# Reading an antibody interface on a GIY-YIG nuclease

A loop tryptophan, contacted by a cluster of aliphatic antibody side chains, marks this site on a bacterial GIY-YIG nuclease family protein. Every structure and binding effect described here is predicted by computation, not measured.

Target sequence: MPRKYSFYVYILANSTYTVFYTGVTNDLDKRIWQHKRKESKFTSKYNCDILLYYEHFTYIQNAIAREKQLKKWKREWKIQLIKTMNPEMIDLAKDWYKDAL

Starting antibody Fv: VH: QVQLVESGGGVVRPGRSLRLSCAASGFKIKSYSTNWVRQAPGKGLEWVAYIRHLTKVTYYRDSVKGRFTISRDDSKNTLYLQMNSLRTEDTAVYYCARSSNYTEGIPGLNSGMDVWGLGTTVTVSS VL: DIVMTQSPLSLSVTPGEPASISCRSSQSLEIGEILNFLDWYLQKPGHSPQLLIYLASNRFSGVPDRFSGSGSGTEYTLKISRVEAEDVGVYYCMQMFQVRSTFGQGTKLEIK

Modelled complex:
């Protein structure tokens, strides 16, 4: 592989943490901005714009397989996984867009 | 070649400060979460501090919280540990270590510490 | 903090014979029935630690296949099918179920 690529699988929540959204992207910063600006049908409908969790991949097929797996996981399992990275369940992107928000 | 090199260790009296540096080469330090791990003479490994790559959120072991600060300068590709109010029990070899943030061929997160420096020695004594 | 307890703390093995090291955690390290947040490290004499096994059972790149990890929940095992002279050192398990990771006490492996 002459070039390294980056893909991210991520989990968003709404403000009450009652709805989770799992997605995949090749540009996490840009994609989270799109969610925060309500530019996605699902996350705009349910106000999912809090970044709780992400995983990094170099191969897209592995990222897609992981996204599909996480979408099937029980809510309790997702919460346990989120807490391995983000025990306080805070918005990991809270300071990314201060000038734009 | 992927490499981490620590520096800044030395001999100091209790209550003094030291700043450890960890220079990364062969990879961008901003792309990986990074750790400080220490080992007192004749003792086991002890995790000290962690900084998350994208968010820069930091975590510390309780015994150093409020005294030590982990930080990162992405333009210099360098990790730091500022150690204030040093105690004799902080005497150890200090390693910097990179957490793998890439998940390939397995479900979930590969966050094992896959690259370690050679260590730098801190001695706190009267 | 999660307490990691290794057994035995010292092990003397004849070259070519198997070795087994146990690690017990004070709480489950398992998520989703498939992820076990437990690493194994080797620190050879005079060297920094090196990763052997991650997520309980996955060999890190370049680690010989005589090393294997297993276990789930609170009980984990590192096995060496045939011990070689280069395997001498101290073996540590480490949990990463919590961000504030903790190591076991270490198991010293010597050649007899």
């Amino acid at each position: 592989m002459p070039r390294k690529y980056s893909f991210y699988v991520y989990i968003l929540a709404n403000s009450t943490y009652t709805v989770f959204y799992t997605g995949v992207t090749n540009d996490l910063d840009k994609r989270i901005w799109q969610h925060k600006r309500k530019e996605s049908k699902f996350t705009s409908k349910y106000n999912c714009d809090i970044l709780l969790y992400y995983e990094h991949f170099t191969y897209i097929q592995n990222a897609i397989a992981r996204e599909k797996q996480l979408k099937k996981w029980k809510r309790e399992w997702k919460i346990q996984l989120i807490k391995t990275m983000n025990p306080e369940m805070i918005d990991l992107a809270k300071d990314w867009y201060k000038d734009a928000l | 070649q992927v490499q981490l090199v620590e520096s800044g260790g030395g001999v100091v009296r209790p209550g003094r400060s030291l700043r450890l540096s960890c220079a990364a080469s062969g990879f961008k330090i901003k792309s990986y979460s990074t750790n400080w791990v220490r080992q007192a003479p004749g003792k086991g490994l002890e995790w000290v501090a962690y900084i998350r790559h994208l968010t820069k959120v930091t975590y510390y072991r309780d015994s150093v919280k409020g005294r030590f600060t982990i930080s990162r300068d992405d333009s210099k590709n360098t990790l730091y540990l500022q150690m204030n109010s040093l105690r004799t029990e902080d005497t150890a070899v200090y390693y910097c270590a990179r957490s793998s943030n890439y998940t390939e061929g397995i479900p979930g997160l590969n966050s094992g510490m896959d690259v370690w420096g050679l260590g730098t020695t801190v001695t706190v004594s009267s | 903090d999660i307490v990691m307890t290794q057994s035995p703390l010292s092990l003397s093995v004849t070259p070519g014979e198997p070795a087994s090291i146990s690690c017990r955690s004070s709480q489950s390290l398992e998520i989703g029935e498939i992820l076990n947040f437990l690493d194994w490290y080797l620190q050879k004499p005079g060297h920094s630690p090196q990763l052997l096994i991650y997520l309980a059972s996955n060999r890190f790149s370049g680690v010989p296949d005589r090393f294997s990890g297993s276990g789930s929940g609170t009980e984990y095992t590192l096995k060496i099918s045939r011990v070689e002279a280069e395997d001498v050192g101290v073996y540590y398990c480490m949990q990463m179920f919590q961000v504030r990771s903790t190591f076991g006490q270490g198991t010293k492996l010597e050649i007899k």

HC and LC mark the binder's heavy and light chains, and residues without either label belong to the target. Numbering is sequential along each chain.

That tryptophan, Trp73, initially meets LC Ile31, LC Ile34 and LC Leu35 of the binder's CDR-L1 loop. CDR-H3 runs along target residues Glu55 to Tyr59, while CDR-H2 reaches Tyr54, Met85, Pro87 and Leu92. Each candidate is built on, and compared with, the current lead, which begins as the starting design.

## CDR-H3 and CDR-L3

How does HC Glu104Asp change binding to the target?

Prediction: It leaves binding much as it is. The shorter aspartate keeps hydrogen bonds to Thr58 and packing with Thr58 and Tyr59, but no longer reaches Phe57 or Asn62. Those contacts appear dispensable, and the lead stays unchanged.

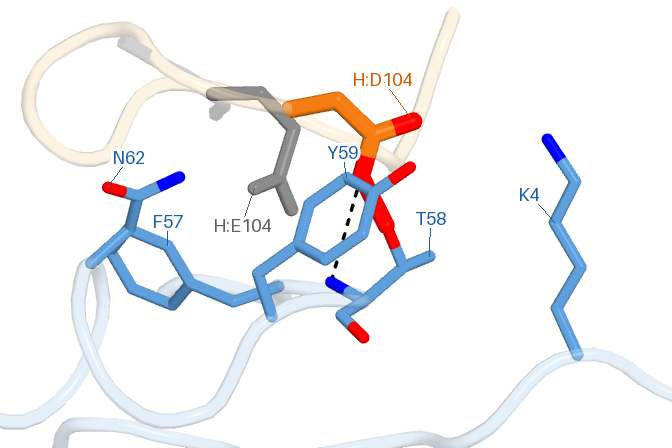
HC Glu104Asp, with the old side chain in gray, the new in orange, and target residues including Phe57, Thr58, Tyr59 and Asn62 in blue. Each close-up shows one of several predicted models, with close polar atoms joined by dashes; the description keeps to bonds found in a majority of the models.

With HC Leu109Trp, would the binder hold the target more firmly?

Prediction: No, about as firmly as before. Leucine rests against Glu55, whereas the bulkier tryptophan meets Met85. One contact replaces another, and the mutation is not kept.

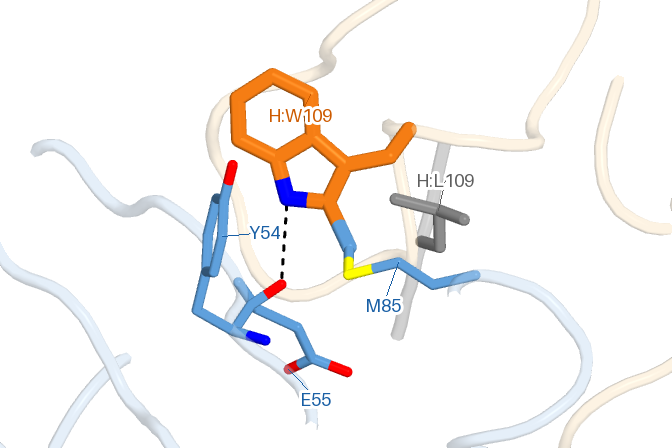
HC Leu109Trp near target Tyr54, Glu55 and Met85, with the old binder overlaid on the new pose.

Is complex formation favoured or disfavoured by LC Met96Asn?

Prediction: Neither; formation is essentially unaffected. Methionine only grazes Thr84, and asparagine makes no lasting contact, so there is probably little to lose. Methionine stays.

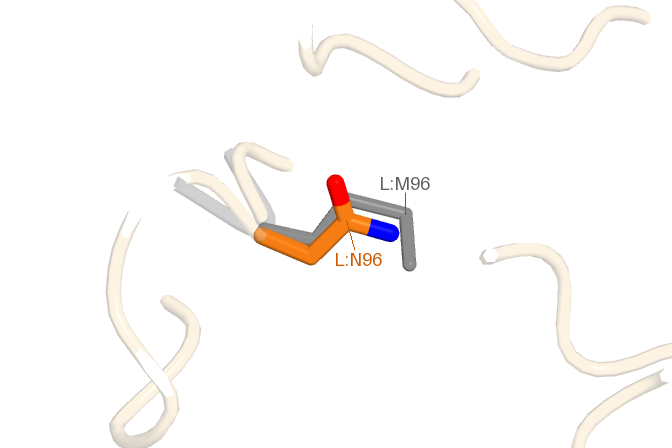
LC Met96Asn, with no target residue near enough to draw.

## CDR-H2 and CDR-L1

What's the verdict on HC Arg52Ile together with LC Ile31Leu?

Prediction: Unfavourable, with much weaker binding. In the lead, HC Arg52 lies against Met85 and hydrogen-bonds to its backbone, while LC Ile31 nestles among Trp73, Gln80 and Leu81. The candidate cannot be placed reliably on the target and is dropped. Losing the hydrogen bond or changing the light-chain side chain's branching could be responsible, but the effects cannot be separated.

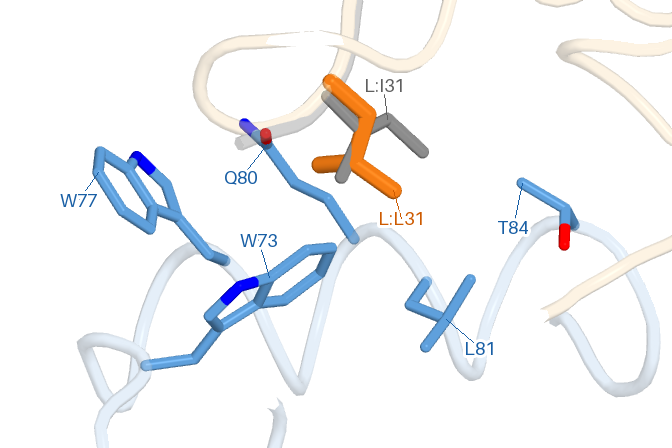
LC Ile31Leu with target Trp73, Trp77, Gln80, Leu81 and Thr84.

Does LC Gly32Tyr favour or disfavour binding?

Prediction: It strongly disfavours binding. Glycine just brushes Trp73 and Trp77, and with tyrosine no dependable bound arrangement emerges. There may be no room for a ring, or the loop may need glycine's backbone freedom. Glycine stays.

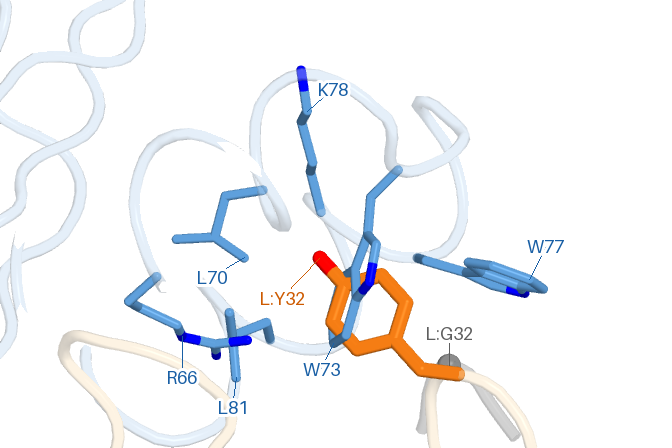
LC Gly32Tyr overlaid on the lead's pose, with target Trp73, Trp77 and Leu81.

What does HC Thr55Ala do to binding?

Prediction: It leaves binding about the same. Alanine gives up threonine's contact with Leu92. Elsewhere, LC Leu35 leaves Trp73 and HC Tyr59 gains Glu88, so the changes may be minor or may cancel. The lead keeps threonine.

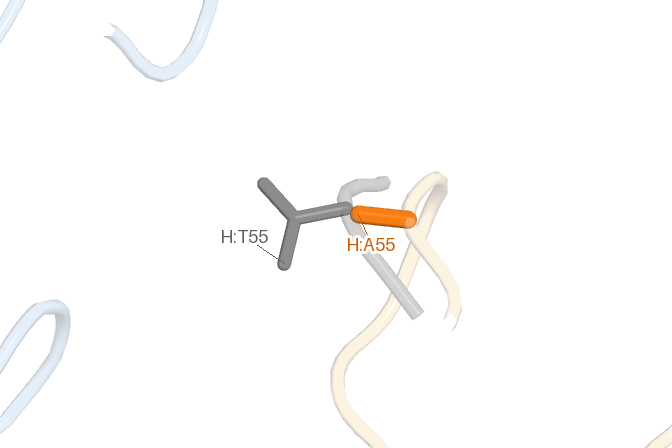
HC Thr55Ala, with the old binder overlaid on the new pose and no target residue in range.

## CDR-H3 and the surrounding loops

Would HC Asn101Tyr give the binder a firmer hold?

Prediction: No, about the same hold. Tyrosine turns a glancing touch on His56 into packing, and HC Gly108 gains a backbone hydrogen bond to that residue. LC Leu35 loses Trp73, perhaps offsetting this, and the mutation is left behind.

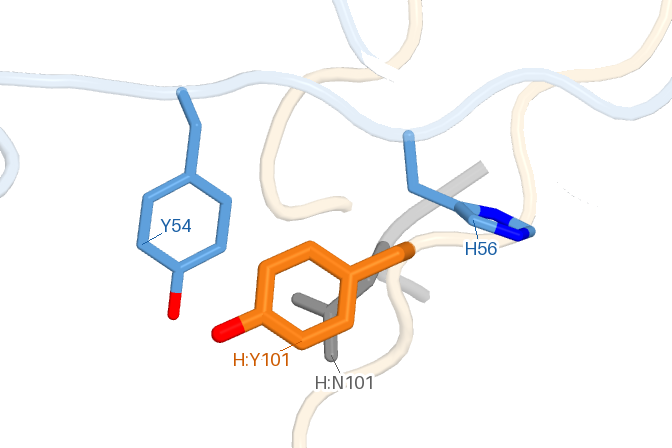
HC Asn101Tyr with target Tyr54 and His56.

Is complex formation favoured or disfavoured by HC Leu109Val?

Prediction: Favoured, and this candidate becomes the current lead. Valine sits against Glu55 as leucine does, while HC Glu104 loses its packing and hydrogen bonds with Thr58. The contacts do not explain the gain, though a compact, beta-branched residue might suit the loop's shape.

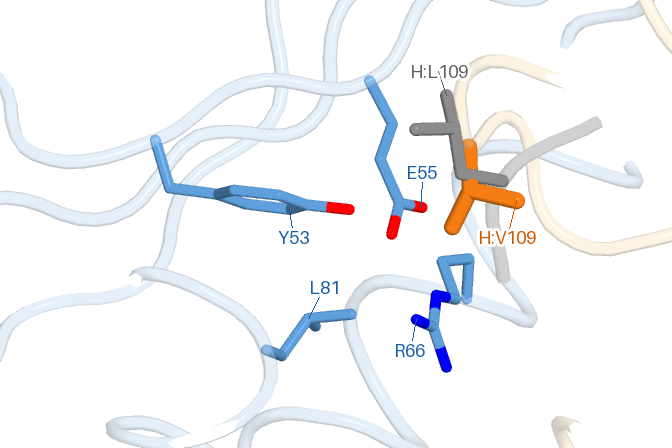
HC Leu109Val with target Tyr53, Glu55, Arg66 and Leu81.

What's the verdict on LC Phe37Tyr?

Prediction: Unfavourable, with weaker binding. Either ring contacts Thr84, but HC Val109 now loses Glu55, even as HC Glu104 gains a hydrogen bond to Asn62. The added hydroxyl may disturb nearby packing. Phenylalanine stays.

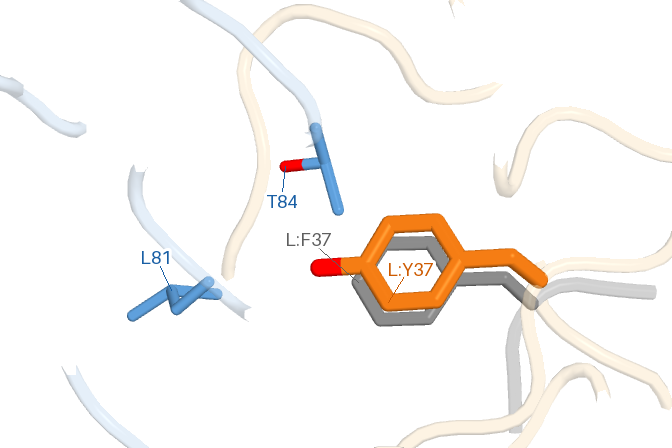
LC Phe37Tyr with target Leu81 and Thr84.

Does HC Tyr102Gly favour or disfavour binding?

Prediction: It favours binding and joins the lead. Tyrosine presses against His56 and Thr58, which glycine hardly reaches. However, the backbones of HC His53 and HC Asn101 gain hydrogen bonds to Tyr54 and His56 respectively, and HC Thr103 meets Thr58, though HC Pro107 leaves Arg66. Removing the ring plausibly lets the backbone settle against the target's strand.

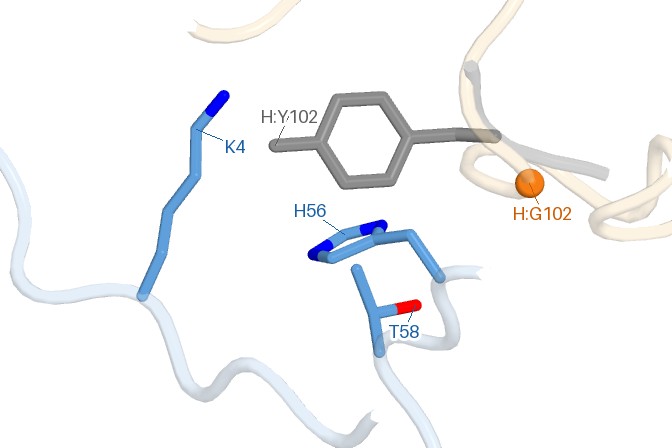
HC Tyr102Gly with target Lys4, His56 and Thr58.

How do HC His53Asp and HC Pro107Tyr together change binding?

Prediction: They boost it, and both are carried forward. Aspartate hydrogen-bonds to Tyr54, replacing histidine's packing and backbone bond there. The new tyrosine lies against Arg66, where proline has no steady contact. HC Leu54 gains Trp96, HC Thr103 shifts its packing from Thr58 to His56 and Phe57, and HC Asn101 loses its bond to His56. Carboxylates pair well with tyrosine hydroxyls, as aromatic rings do with arginine, but neither mutation can be credited alone.

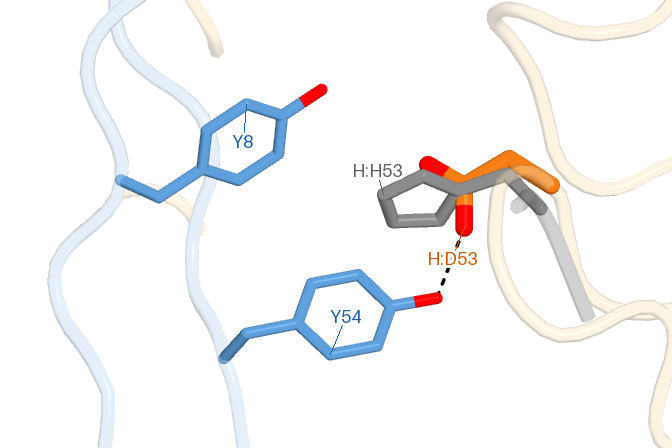
HC His53Asp with target Tyr8 and Tyr54.

With HC Gly108Asp, would the binder hold on more firmly?

Prediction: No, far less firmly. Glycine's backbone bond to Glu55 gives way to packing with His56 and Phe57 and a bond to the His56 backbone. HC Thr103 loses those same partners and its backbone pairing with Thr58. Despite new contacts elsewhere with Tyr54, Gln69 and Met85, aspartate seems to displace a more useful neighbour. Glycine stays.

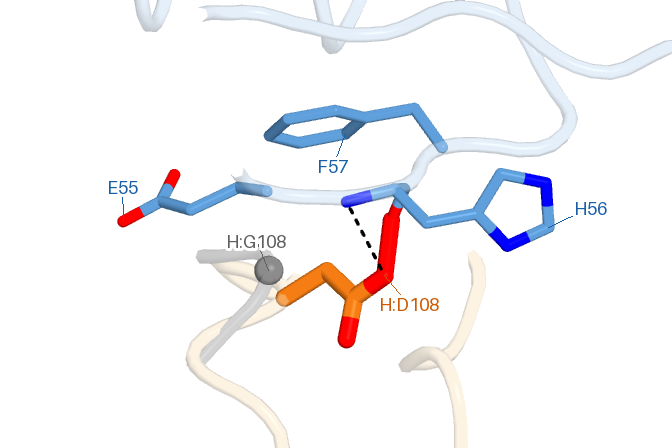
HC Gly108Asp with target Glu55, His56 and Phe57.

## The Trp73 to Pro87 surface and the His56 strand

Is complex formation favoured or disfavoured by LC Ile31Asp?

Prediction: Strongly disfavoured. Isoleucine fits against Trp73, Gln80 and Leu81, whereas the aspartate candidate has no trustworthy placement. Burying a charge in this largely nonpolar patch is probably costly, and the lead keeps isoleucine.

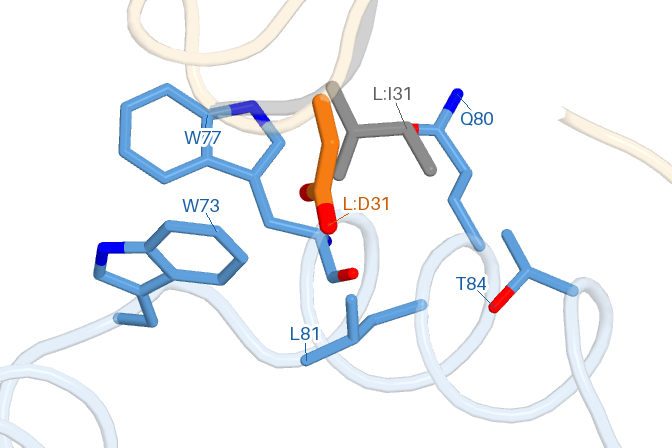
LC Ile31Asp overlaid on the lead's pose, with target Trp73, Trp77, Gln80 and Leu81.

What's the verdict on LC Val99Pro?

Prediction: Neutral, with binding about unchanged. Valine contacts Met85 and Pro87, while proline contacts Thr84 and Pro87. Either small nonpolar residue appears to serve, and valine remains.

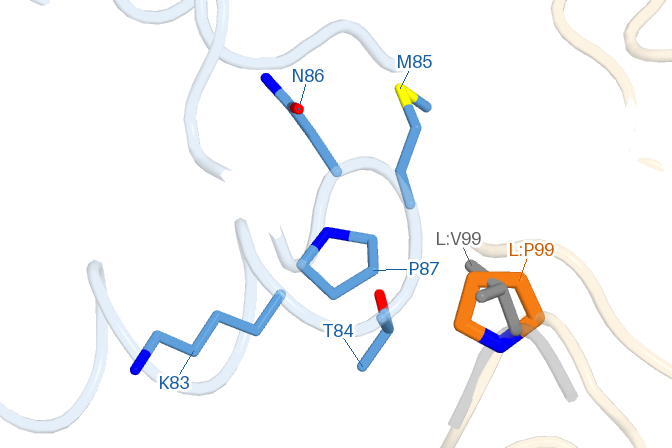
LC Val99Pro with target Thr84, Met85 and Pro87.

Do HC Asn101Ser and HC Glu104Asp together favour or disfavour binding?

Prediction: They do neither. Where asparagine only skims His56, serine packs with Glu55 and His56, bonds to the His56 backbone, and reaches Arg3 through its own backbone. Aspartate loses glutamate's contact with Tyr59, HC Leu54 leaves Trp96, and HC Thr103 leaves His56 and Phe57. Gains and losses may balance, and neither mutation is kept.

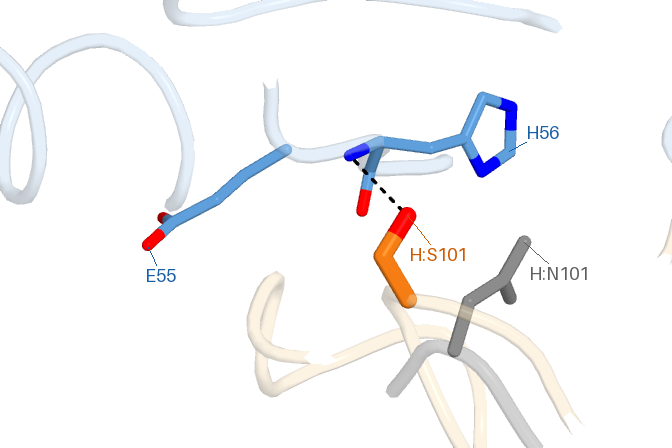
HC Asn101Ser with target Glu55 and His56.

What happens to binding with HC Tyr59Ile plus HC Gly108Ala?

Prediction: It erodes sharply, so the lead stands. Isoleucine loses tyrosine's contact with Pro87, and alanine trades glycine's bond to Glu55 for packing against Phe57. HC Thr103 again loses His56, Phe57 and its backbone pairing with Thr58, although other contacts form. The echo of HC Gly108Asp suggests that a side chain there is disruptive, but HC Tyr59Ile may contribute.

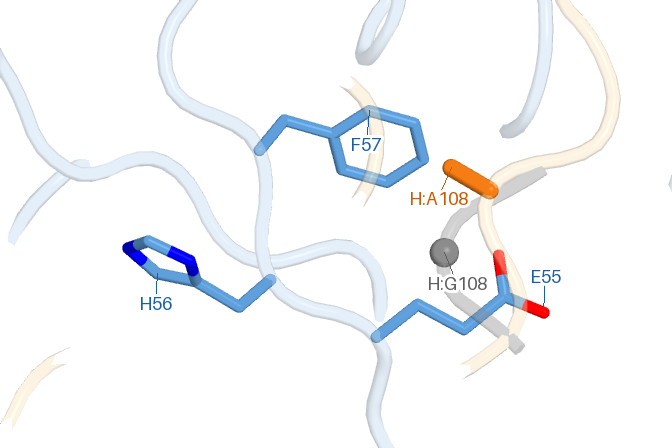
HC Gly108Ala with target Glu55, His56 and Phe57.

Would the binder grip more firmly with LC Phe97Thr?

Prediction: No, less firmly. Both residues only graze Thr84, with threonine also brushing Lys83. Yet HC Leu54 loses Trp96, HC Thr103 loses Phe57, and HC Gly108 loses its bond to Glu55. The ring may support the heavy-chain loops indirectly, and it is retained.

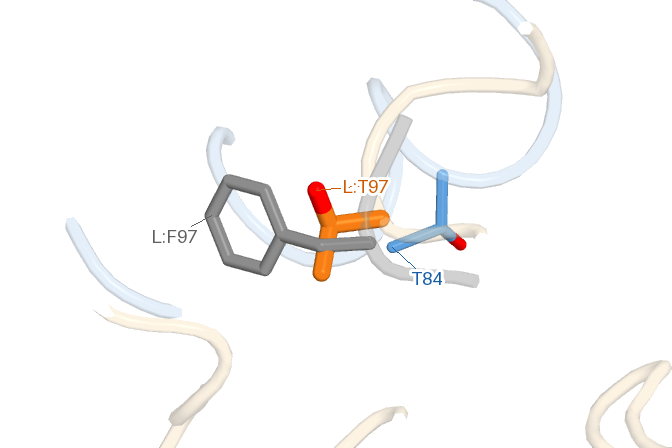
LC Phe97Thr with target Thr84.

## The whole interface

The best design carries HC His53Asp, HC Tyr102Gly, HC Pro107Tyr and HC Leu109Val, with the light chain unchanged. It is predicted to bind far better than the start.

Final sequence: VH: QVQLVESGGGVVRPGRSLRLSCAASGFKIKSYSTNWVRQAPGKGLEWVAYIRDLTKVTYYRDSVKGRFTISRDDSKNTLYLQMNSLRTEDTAVYYCARSSNGTEGIYGVNSGMDVWGLGTTVTVSS VL: DIVMTQSPLSLSVTPGEPASISCRSSQSLEIGEILNFLDWYLQKPGHSPQLLIYLASNRFSGVPDRFSGSGSGTEYTLKISRVEAEDVGVYYCMQMFQVRSTFGQGTKLEIK

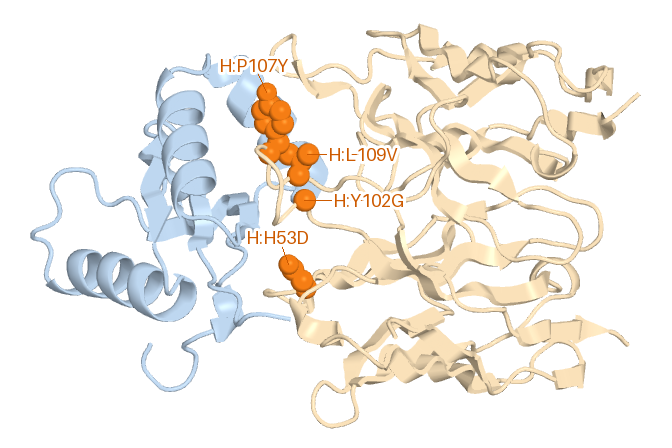
The final complex, with the target pale blue, the binder pale orange and the side chains that differ from the start as orange spheres.

Along target Glu55 to Asn62, the predictions favour a CDR-H3 that binds largely through its backbone, at HC Thr103, HC Gly105 and HC Gly108. Glycine at HC position 102 and compact valine at HC position 109 suit this loop. HC Asp53, bonding to Tyr54, and aromatic HC Tyr107, against Arg66, are favoured as a pair.

Packing carries much of the remaining modelled interface. Nonpolar LC Ile31 and LC Ile34 cover Trp73, HC Leu54 sits among Tyr8, Leu28, Tyr54 and Trp96, and valine or proline at LC position 99 meets Pro87. HC Arg52 and HC Tyr59 are prudent to keep, though neither is tested alone.

The predictions argue against a negative charge at LC position 31, a bulky replacement for LC Gly32, a side chain at HC position 108, and more polar substitutes for LC Phe37 or LC Phe97. A mutation that adds contacts can still weaken predicted binding, so it should also be judged by what its neighbours lose.